# A nanobody against a helix and loop of lipid-A-disaccharide synthase

A cysteine in a loop just past the end of a helix marked this site on lipid-A-disaccharide synthase from Endomicrobiia. The binder was a nanobody (VHH), and the target sequence may represent only one domain of the enzyme. Every gain, loss and neutral result described here, like every structure, was a computational estimate rather than a measurement.

Target sequence: MANDKIFISAGDLSGEIHASNLVKEIKSISPLCRISAVGGGNLKSVADEFLEDIVNINAFGFLPLKQVFYLKKVLKKLETYFVKECPDKVVLVDYYGFHIFVAKLTKKLNIPVYYYISPQVWASRVGRIKKLAETVKKKYL

Starting nanobody: QVQLQESGGGLVQAGGSLRLSCAASGNISGIRQMGWYRQAPGKEREFVAAILRNGVSGYADSVKGRFTISRDNAKNTVYLQMNSLKPEDTAVYYCASYGGRYWGQGTQVTVSS

Structure prediction before any mutation:
Amino acid sequence: MANDKIFISAGDLSGEIHASNLVKEIKSISPLCRISAVGGGNLKSVADEFLEDIVNINAFGFLPLKQVFYLKKVLKKLETYFVKECPDKVVLVDYYGFHIFVAKLTKKLNIPVYYYISPQVWASRVGRIKKLAETVKKKYL
Amino acid sequence: QVQLQESGGGLVQAGGSLRLSCAASGNISGIRQMGWYRQAPGKEREFVAAILRNGVSGYADSVKGRFTISRDNAKNTVYLQMNSLKPEDTAVYYCASYGGRYWGQGTQVTVSS
């Protein structure tokens, strides 16, 4: 039985924390699932493969234009990665500006994509990360 | 289960060309991606090229411009055209699907100087 491969991306701190919790829940449901990620330290600590840190680009004093150039390079890296690794699912957490381009790429490559808008539903947070993780897992079994 | 069978390896002079083939058989109805990896003696296996069913392809930087991957969907076969071969291209070449979930047995490519 082939293990599912899921790519997860989060580009800001709050979304990245929620994304890392999603990874933990996916691993709880399906321990053999392989998770690759773009994000920050929280995703790095839980992912099976970490491709790029896009959360901390401001920590190195990047100007806004340099941030755009860097994210374009990450997008090109992701295209090659998706063709090479062929993940079963792509999950994008918040960070709309960058993630709309990632979503367009995944559609070009016929990879199912799920866009998660975190914390606007935190008032009833119980079970929602678990429900999302089960939905992501079930749609590819 | 999926069976992948490589062919077309051999000995070739530097600057020469070689074409590898990989035929897929078995339970192939879900295969969206096939590709090539290679492993030189004492080295880790490395990605070479991959192609999706819709024809989108990707290459390792070391082979861009020299290698071309293609597929014949009717024959469930993927080809790797290798031009301008160099001694450092010497390796066992493995067909793979889904980024290495299924592997062929490999075919030797040796490029002499």

Residues are numbered sequentially along each chain, not by an antibody scheme.

In the starting model, R32 and Q33 of the binder's CDR1 lay against that cysteine, C86, and hydrogen-bonded to the target backbone nearby. Framework F47 rested on target K84. In CDR2, A50 met target V83, while L52 and V56 met target L109. R101 of CDR3 formed a salt bridge with target D88. Each step was applied to the running best, initially this design.

## CDR2 and CDR3, on either side of the cysteine

Step 1, G58D in CDR2, scored far below the running best. The glycine had only grazed target V83, and the aspartate variant could not be placed reliably on the target. A charged group beside a nonpolar valine may have been costly to strip of water.

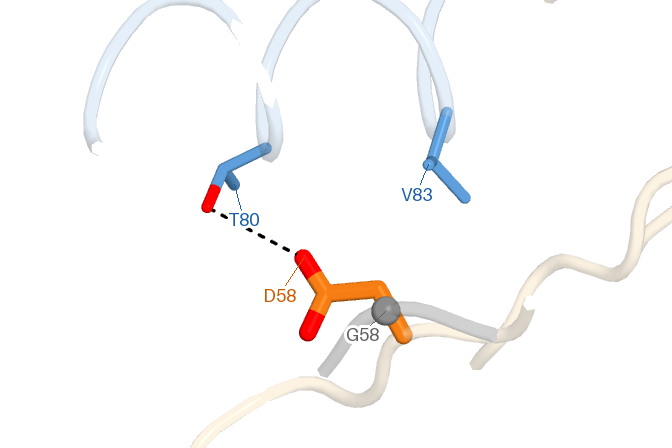
G58D near target T80 and V83, with the old side chain in gray, the new one in orange and target residues in blue. Each close-up shows one of several predicted models, with close polar atoms joined by dashes; the text follows the consensus of the predictions, so the two can differ.

Step 2 combined L52I+S57A+R101L+Y102F, and predicted binding was greatly reduced. In CDR2, L52 had rested on target L109 and S57 had brushed target V83. In CDR3, R101 had lain along target A2 and K5 while pairing with D88, and Y102 had lacked a stable contact. No dependable binding arrangement emerged. Leucine could not have kept the salt bridge, but its share of the loss was not isolated.

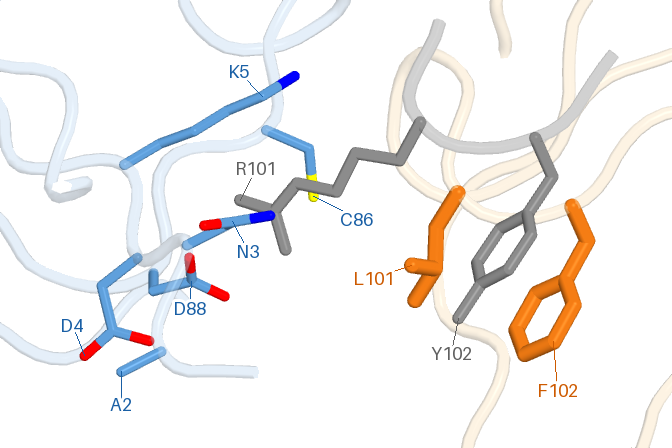
R101L+Y102F beside target A2, K5, C86 and D88.

Step 3, R32L+L52V+N54L+G99K, also scored far below the running best. Binder R32 had engaged target C86 and the P87 backbone, and binder L52 had covered target L109. Binder N54 had skimmed target K108, as G99 had skimmed target K5, K84 and E85. With all three CDRs altered and the resulting complex uncertain, no single replacement could be blamed.

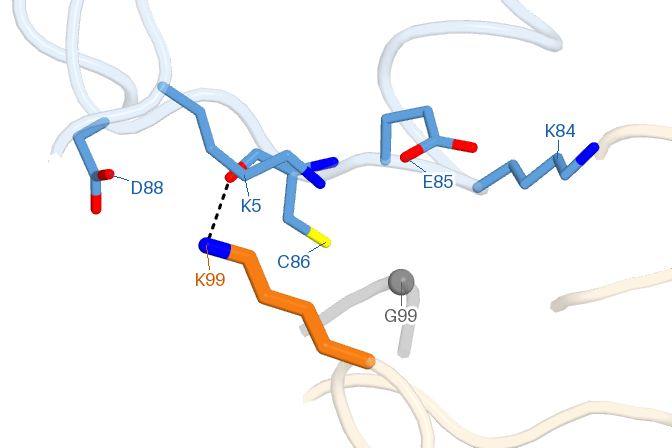
G99K among target K5, K84, E85, C86 and D88.

With A50M in step 4, predicted binding fell sharply. This CDR2 alanine had sat directly against target V83, and the methionine variant found no convincing fit. The longer side chain probably needed more room than the helix surface allowed.

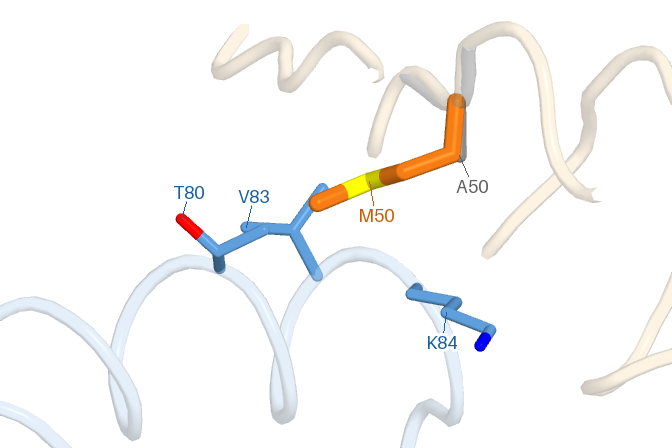
A50M laid onto the earlier design's pose, near target T80, V83 and K84.

## CDR1 at the cysteine loop

Step 5, R32E, left predicted binding essentially unchanged and was not carried forward. The arginine's contact with target C86 and its hydrogen bond to the P87 backbone gave way to glancing contacts with target L109 and N110. Tolerance of a charge reversal suggested that the positive charge was not essential in this design.

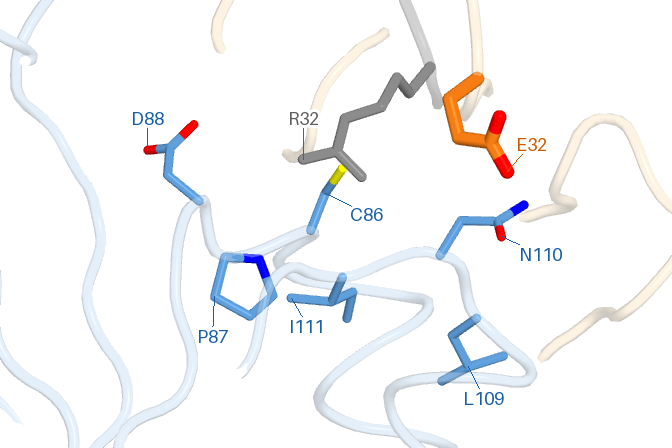
R32E with target C86, P87, D88, L109 and N110.

R32I, in step 6, scored far below the running best. The same arginine contacts were given up, this time without a credible complex to replace them. Arginine and glutamate both carry a polar tip on a flexible stem, which may have suited the loop better than a branched hydrocarbon.

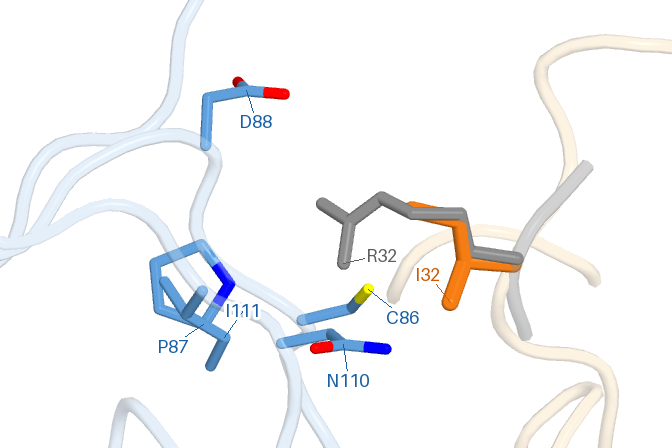
R32I laid onto the earlier design's pose, near target C86, P87 and D88.

## The helical patch at V83 and L109

Step 7 made V56A in CDR2 and scored about level with the running best, which stayed in place. Valine had pressed against target L109, whereas alanine only just reached L109 and V83. Elsewhere, binder R101 lost its packing against target K5. Neither contact appeared to have contributed much.

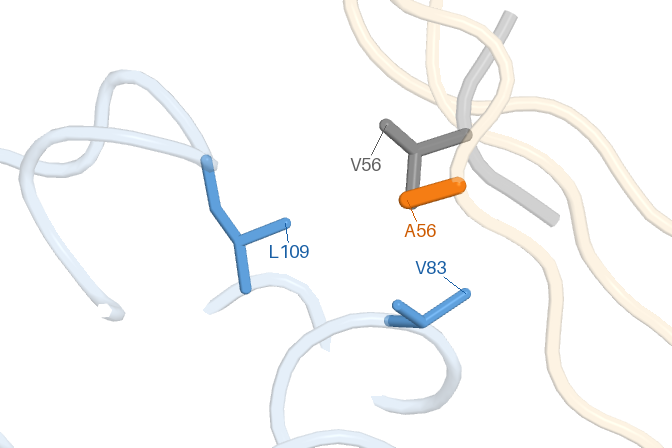
V56A facing target V83 and L109.

## CDR3 at D88 and the target's N-terminus

In step 8, R32A+G99D+R101Q+Y102V strongly reduced predicted binding. It removed both the arginine at target C86 and the one paired with target D88. It also put a charge at lightly engaged binder position 99 and shortened binder Y102, which had no regular partner. The variant's position on the target was unresolved, and the four effects could not be separated.

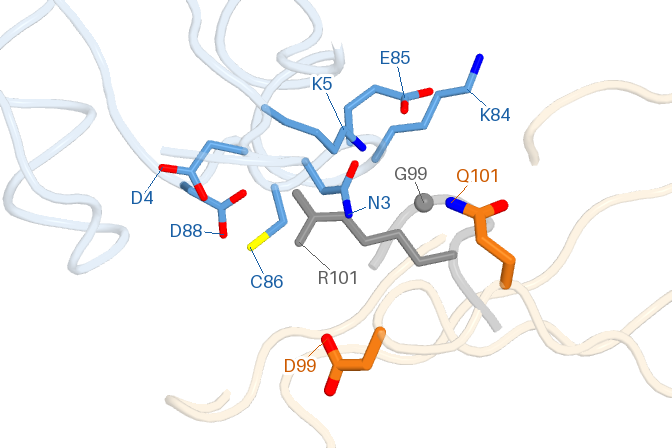
R101Q+G99D near target K5, K84, E85, C86 and D88.

Step 9, R101Y alone, scored far below the running best. Arginine had laid its stem along target A2 and K5 and paired with D88, despite the like charge of K5 nearby. Tyrosine gave no trustworthy complex. Its rigid, neutral ring could not supply a salt bridge, suggesting that charge, flexible reach or both mattered here.

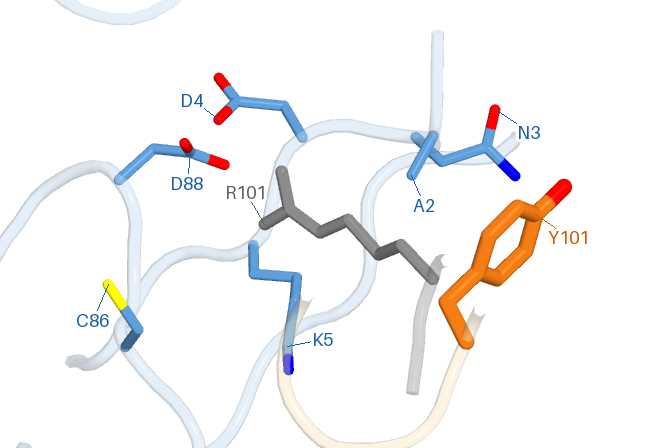
R101Y beside target A2, K5, C86 and D88.

## The two helices and the adjoining loop

Step 10, V56I, improved predicted binding and became the running best. Isoleucine kept the valine's contact with target L109 and also reached K108. Lysine has a long hydrocarbon stem beneath its charge, so the added carbon plausibly extended a nonpolar contact across both residues.

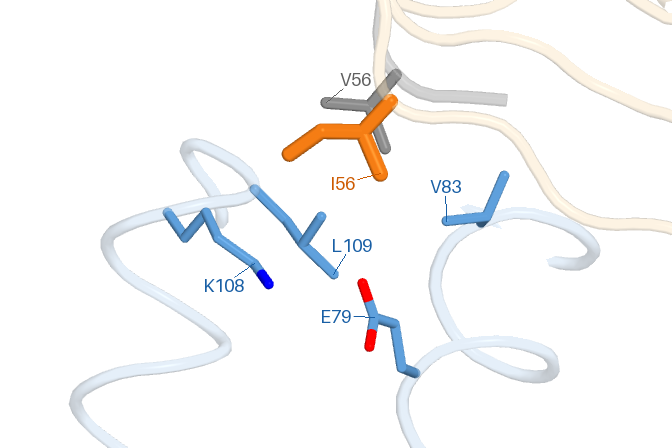
V56I with target E79, V83, K108 and L109.

Step 11 added R32N and scored far below the new running best. The CDR1 arginine had still rested on target C86, while the asparagine variant had no well-defined placement. Polarity alone therefore seemed insufficient. Asparagine is shorter than arginine or glutamate and may have lacked reach, although the contacts did not settle this.

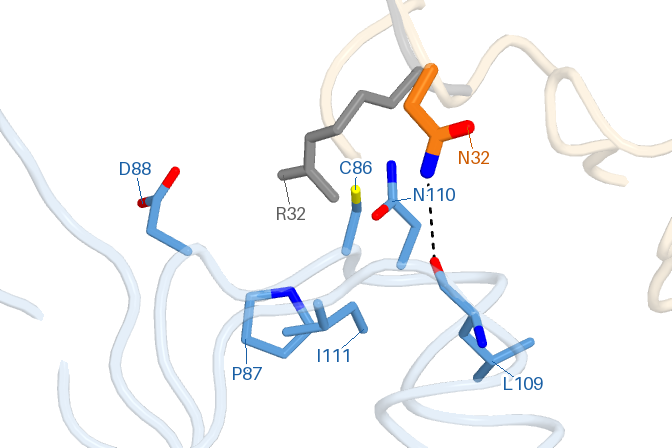
R32N near target C86, P87, D88 and N110.

G58A, in step 12, scored above the running best and was kept alongside V56I. Where glycine had scarcely met target V83, alanine settled against both T80 and V83. Its methyl group probably filled a small gap between CDR2 and the helix, without the charge or bulk of the earlier aspartate.

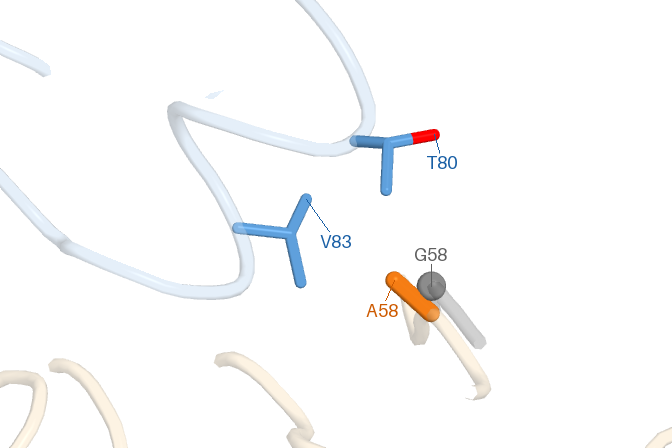
G58A facing target T80 and V83.

## The CDRs across the loop and helices

Step 13, Y98G in CDR3, made no appreciable difference to predicted binding and was not retained. In the running best, the tyrosine had leaned on target C86 and made a backbone hydrogen bond with target K5. Glycine kept only faint contacts with target K5, E85 and C86. The contacts did not explain why this cost so little.

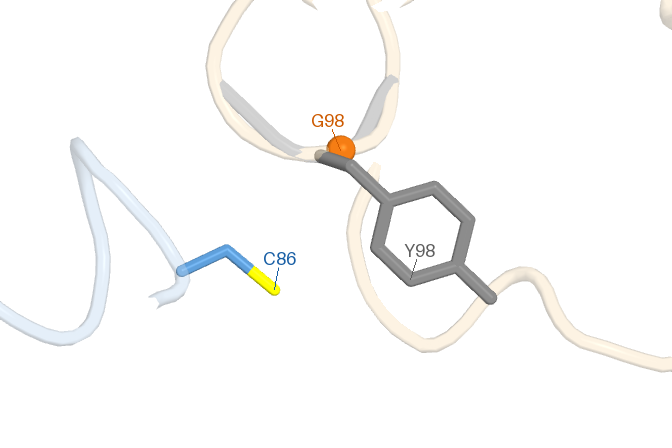
Y98G next to target C86.

Predicted binding was greatly reduced by Q33N+R53I+A58E+Y98G in step 14. Binder N33 preserved the glutamine's hydrogen bonds to the target V83 and K84 backbone and its contact with C86. Binder position 53 had no lasting contact before or after, and G98 lost those of the tyrosine.

Binder E58 still met target T80 and V83, adding a hydrogen bond to T80 and a salt bridge with K76. However, it lay near the like charge of target E79, and binder A50 lost its contact with V83. An acid fitting poorly at position 58 would agree with step 1, but the glutamate was never tested alone.

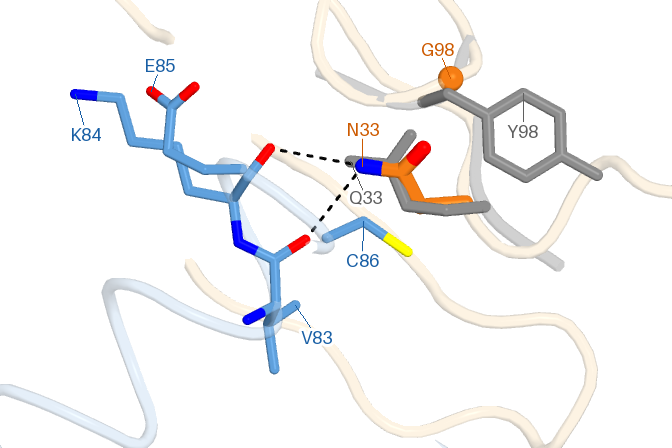
Q33N+Y98G with target V83, K84, E85 and C86.

Step 15, I56D, scored far below the running best. The isoleucine had covered target K108 and L109, and no reliable complex was predicted without it. Although a lysine was close by, this spot appeared to favor nonpolar surface: alanine had matched valine, and isoleucine had surpassed it.

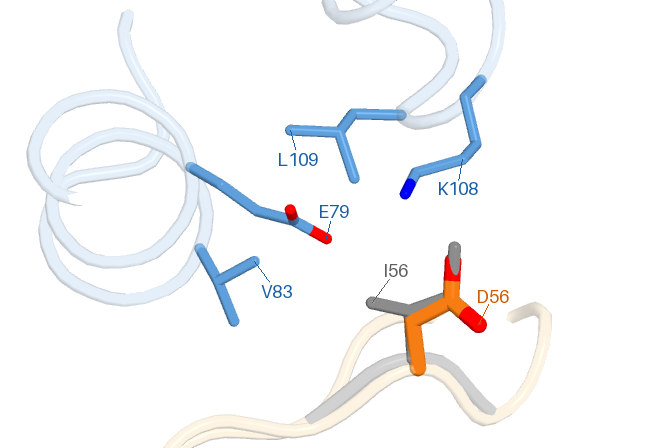
I56D laid onto the earlier design's pose, near target E79, V83, K108 and L109.

Step 16, I28P+S29Y+G30D+Y98G, improved predicted binding, and all four replacements were kept. None of the three CDR1 positions had held a steady contact before. Afterwards, Y29 hydrogen-bonded to target D88, while P28 and D30 remained without partners. As in step 13, G98 traded the tyrosine's contacts for light ones with target K5, E85 and C86. Binder R101 also gained a hydrogen bond to the target C86 backbone.

Tyrosine reaches much farther than serine, and proline may have stiffened CDR1. Y98G alone had been neutral, but the gain could be assigned only to the combination.

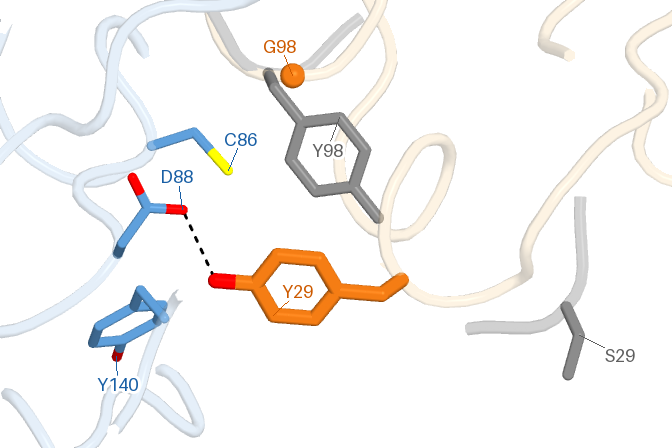
Y98G+S29Y with target C86, D88 and Y140.

## The whole interface

The best design overall came from step 16. It carried I28P+S29Y+G30D+V56I+G58A+Y98G and scored far above the start, with a confidently predicted interface.

Final nanobody: QVQLQESGGGLVQAGGSLRLSCAASGNPYDIRQMGWYRQAPGKEREFVAAILRNGISAYADSVKGRFTISRDNAKNTVYLQMNSLKPEDTAVYYCASGGGRYWGQGTQVTVSS

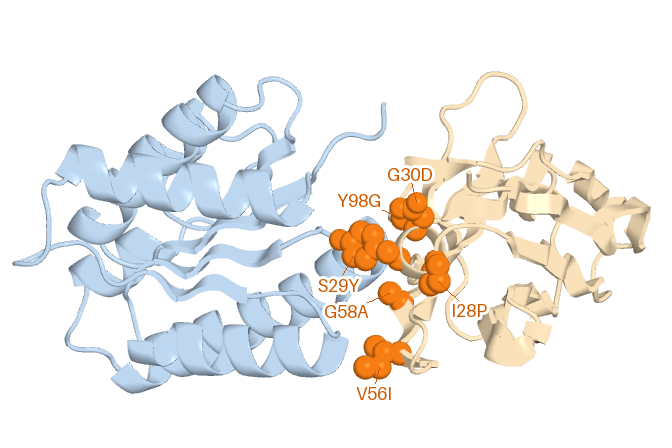
The whole final complex, with the target in pale blue, the binder in pale orange and side chains that differ from the start as orange spheres.

On the helices, the predictions favored closely sized nonpolar side chains: isoleucine at binder position 56 against target K108 and L109, and alanines at 50 and 58 against target V83. Binder F47 and L52 completed that surface, although F47 was never varied and L52 changed only in combinations.

At the cysteine loop, the favored design relied largely on polar contacts. Target D88 formed salt bridges with binder R32 and R101 and a hydrogen bond with Y29, while binder Q33 held the target backbone at V83 and K84. The predictions supported keeping arginine at 101 and a long, charged side chain at 32, whereas the ring at 98 was dispensable. They argued against aspartate at 56 or 58, the bulk of methionine at 50, isoleucine or asparagine at 32, and tyrosine at 101.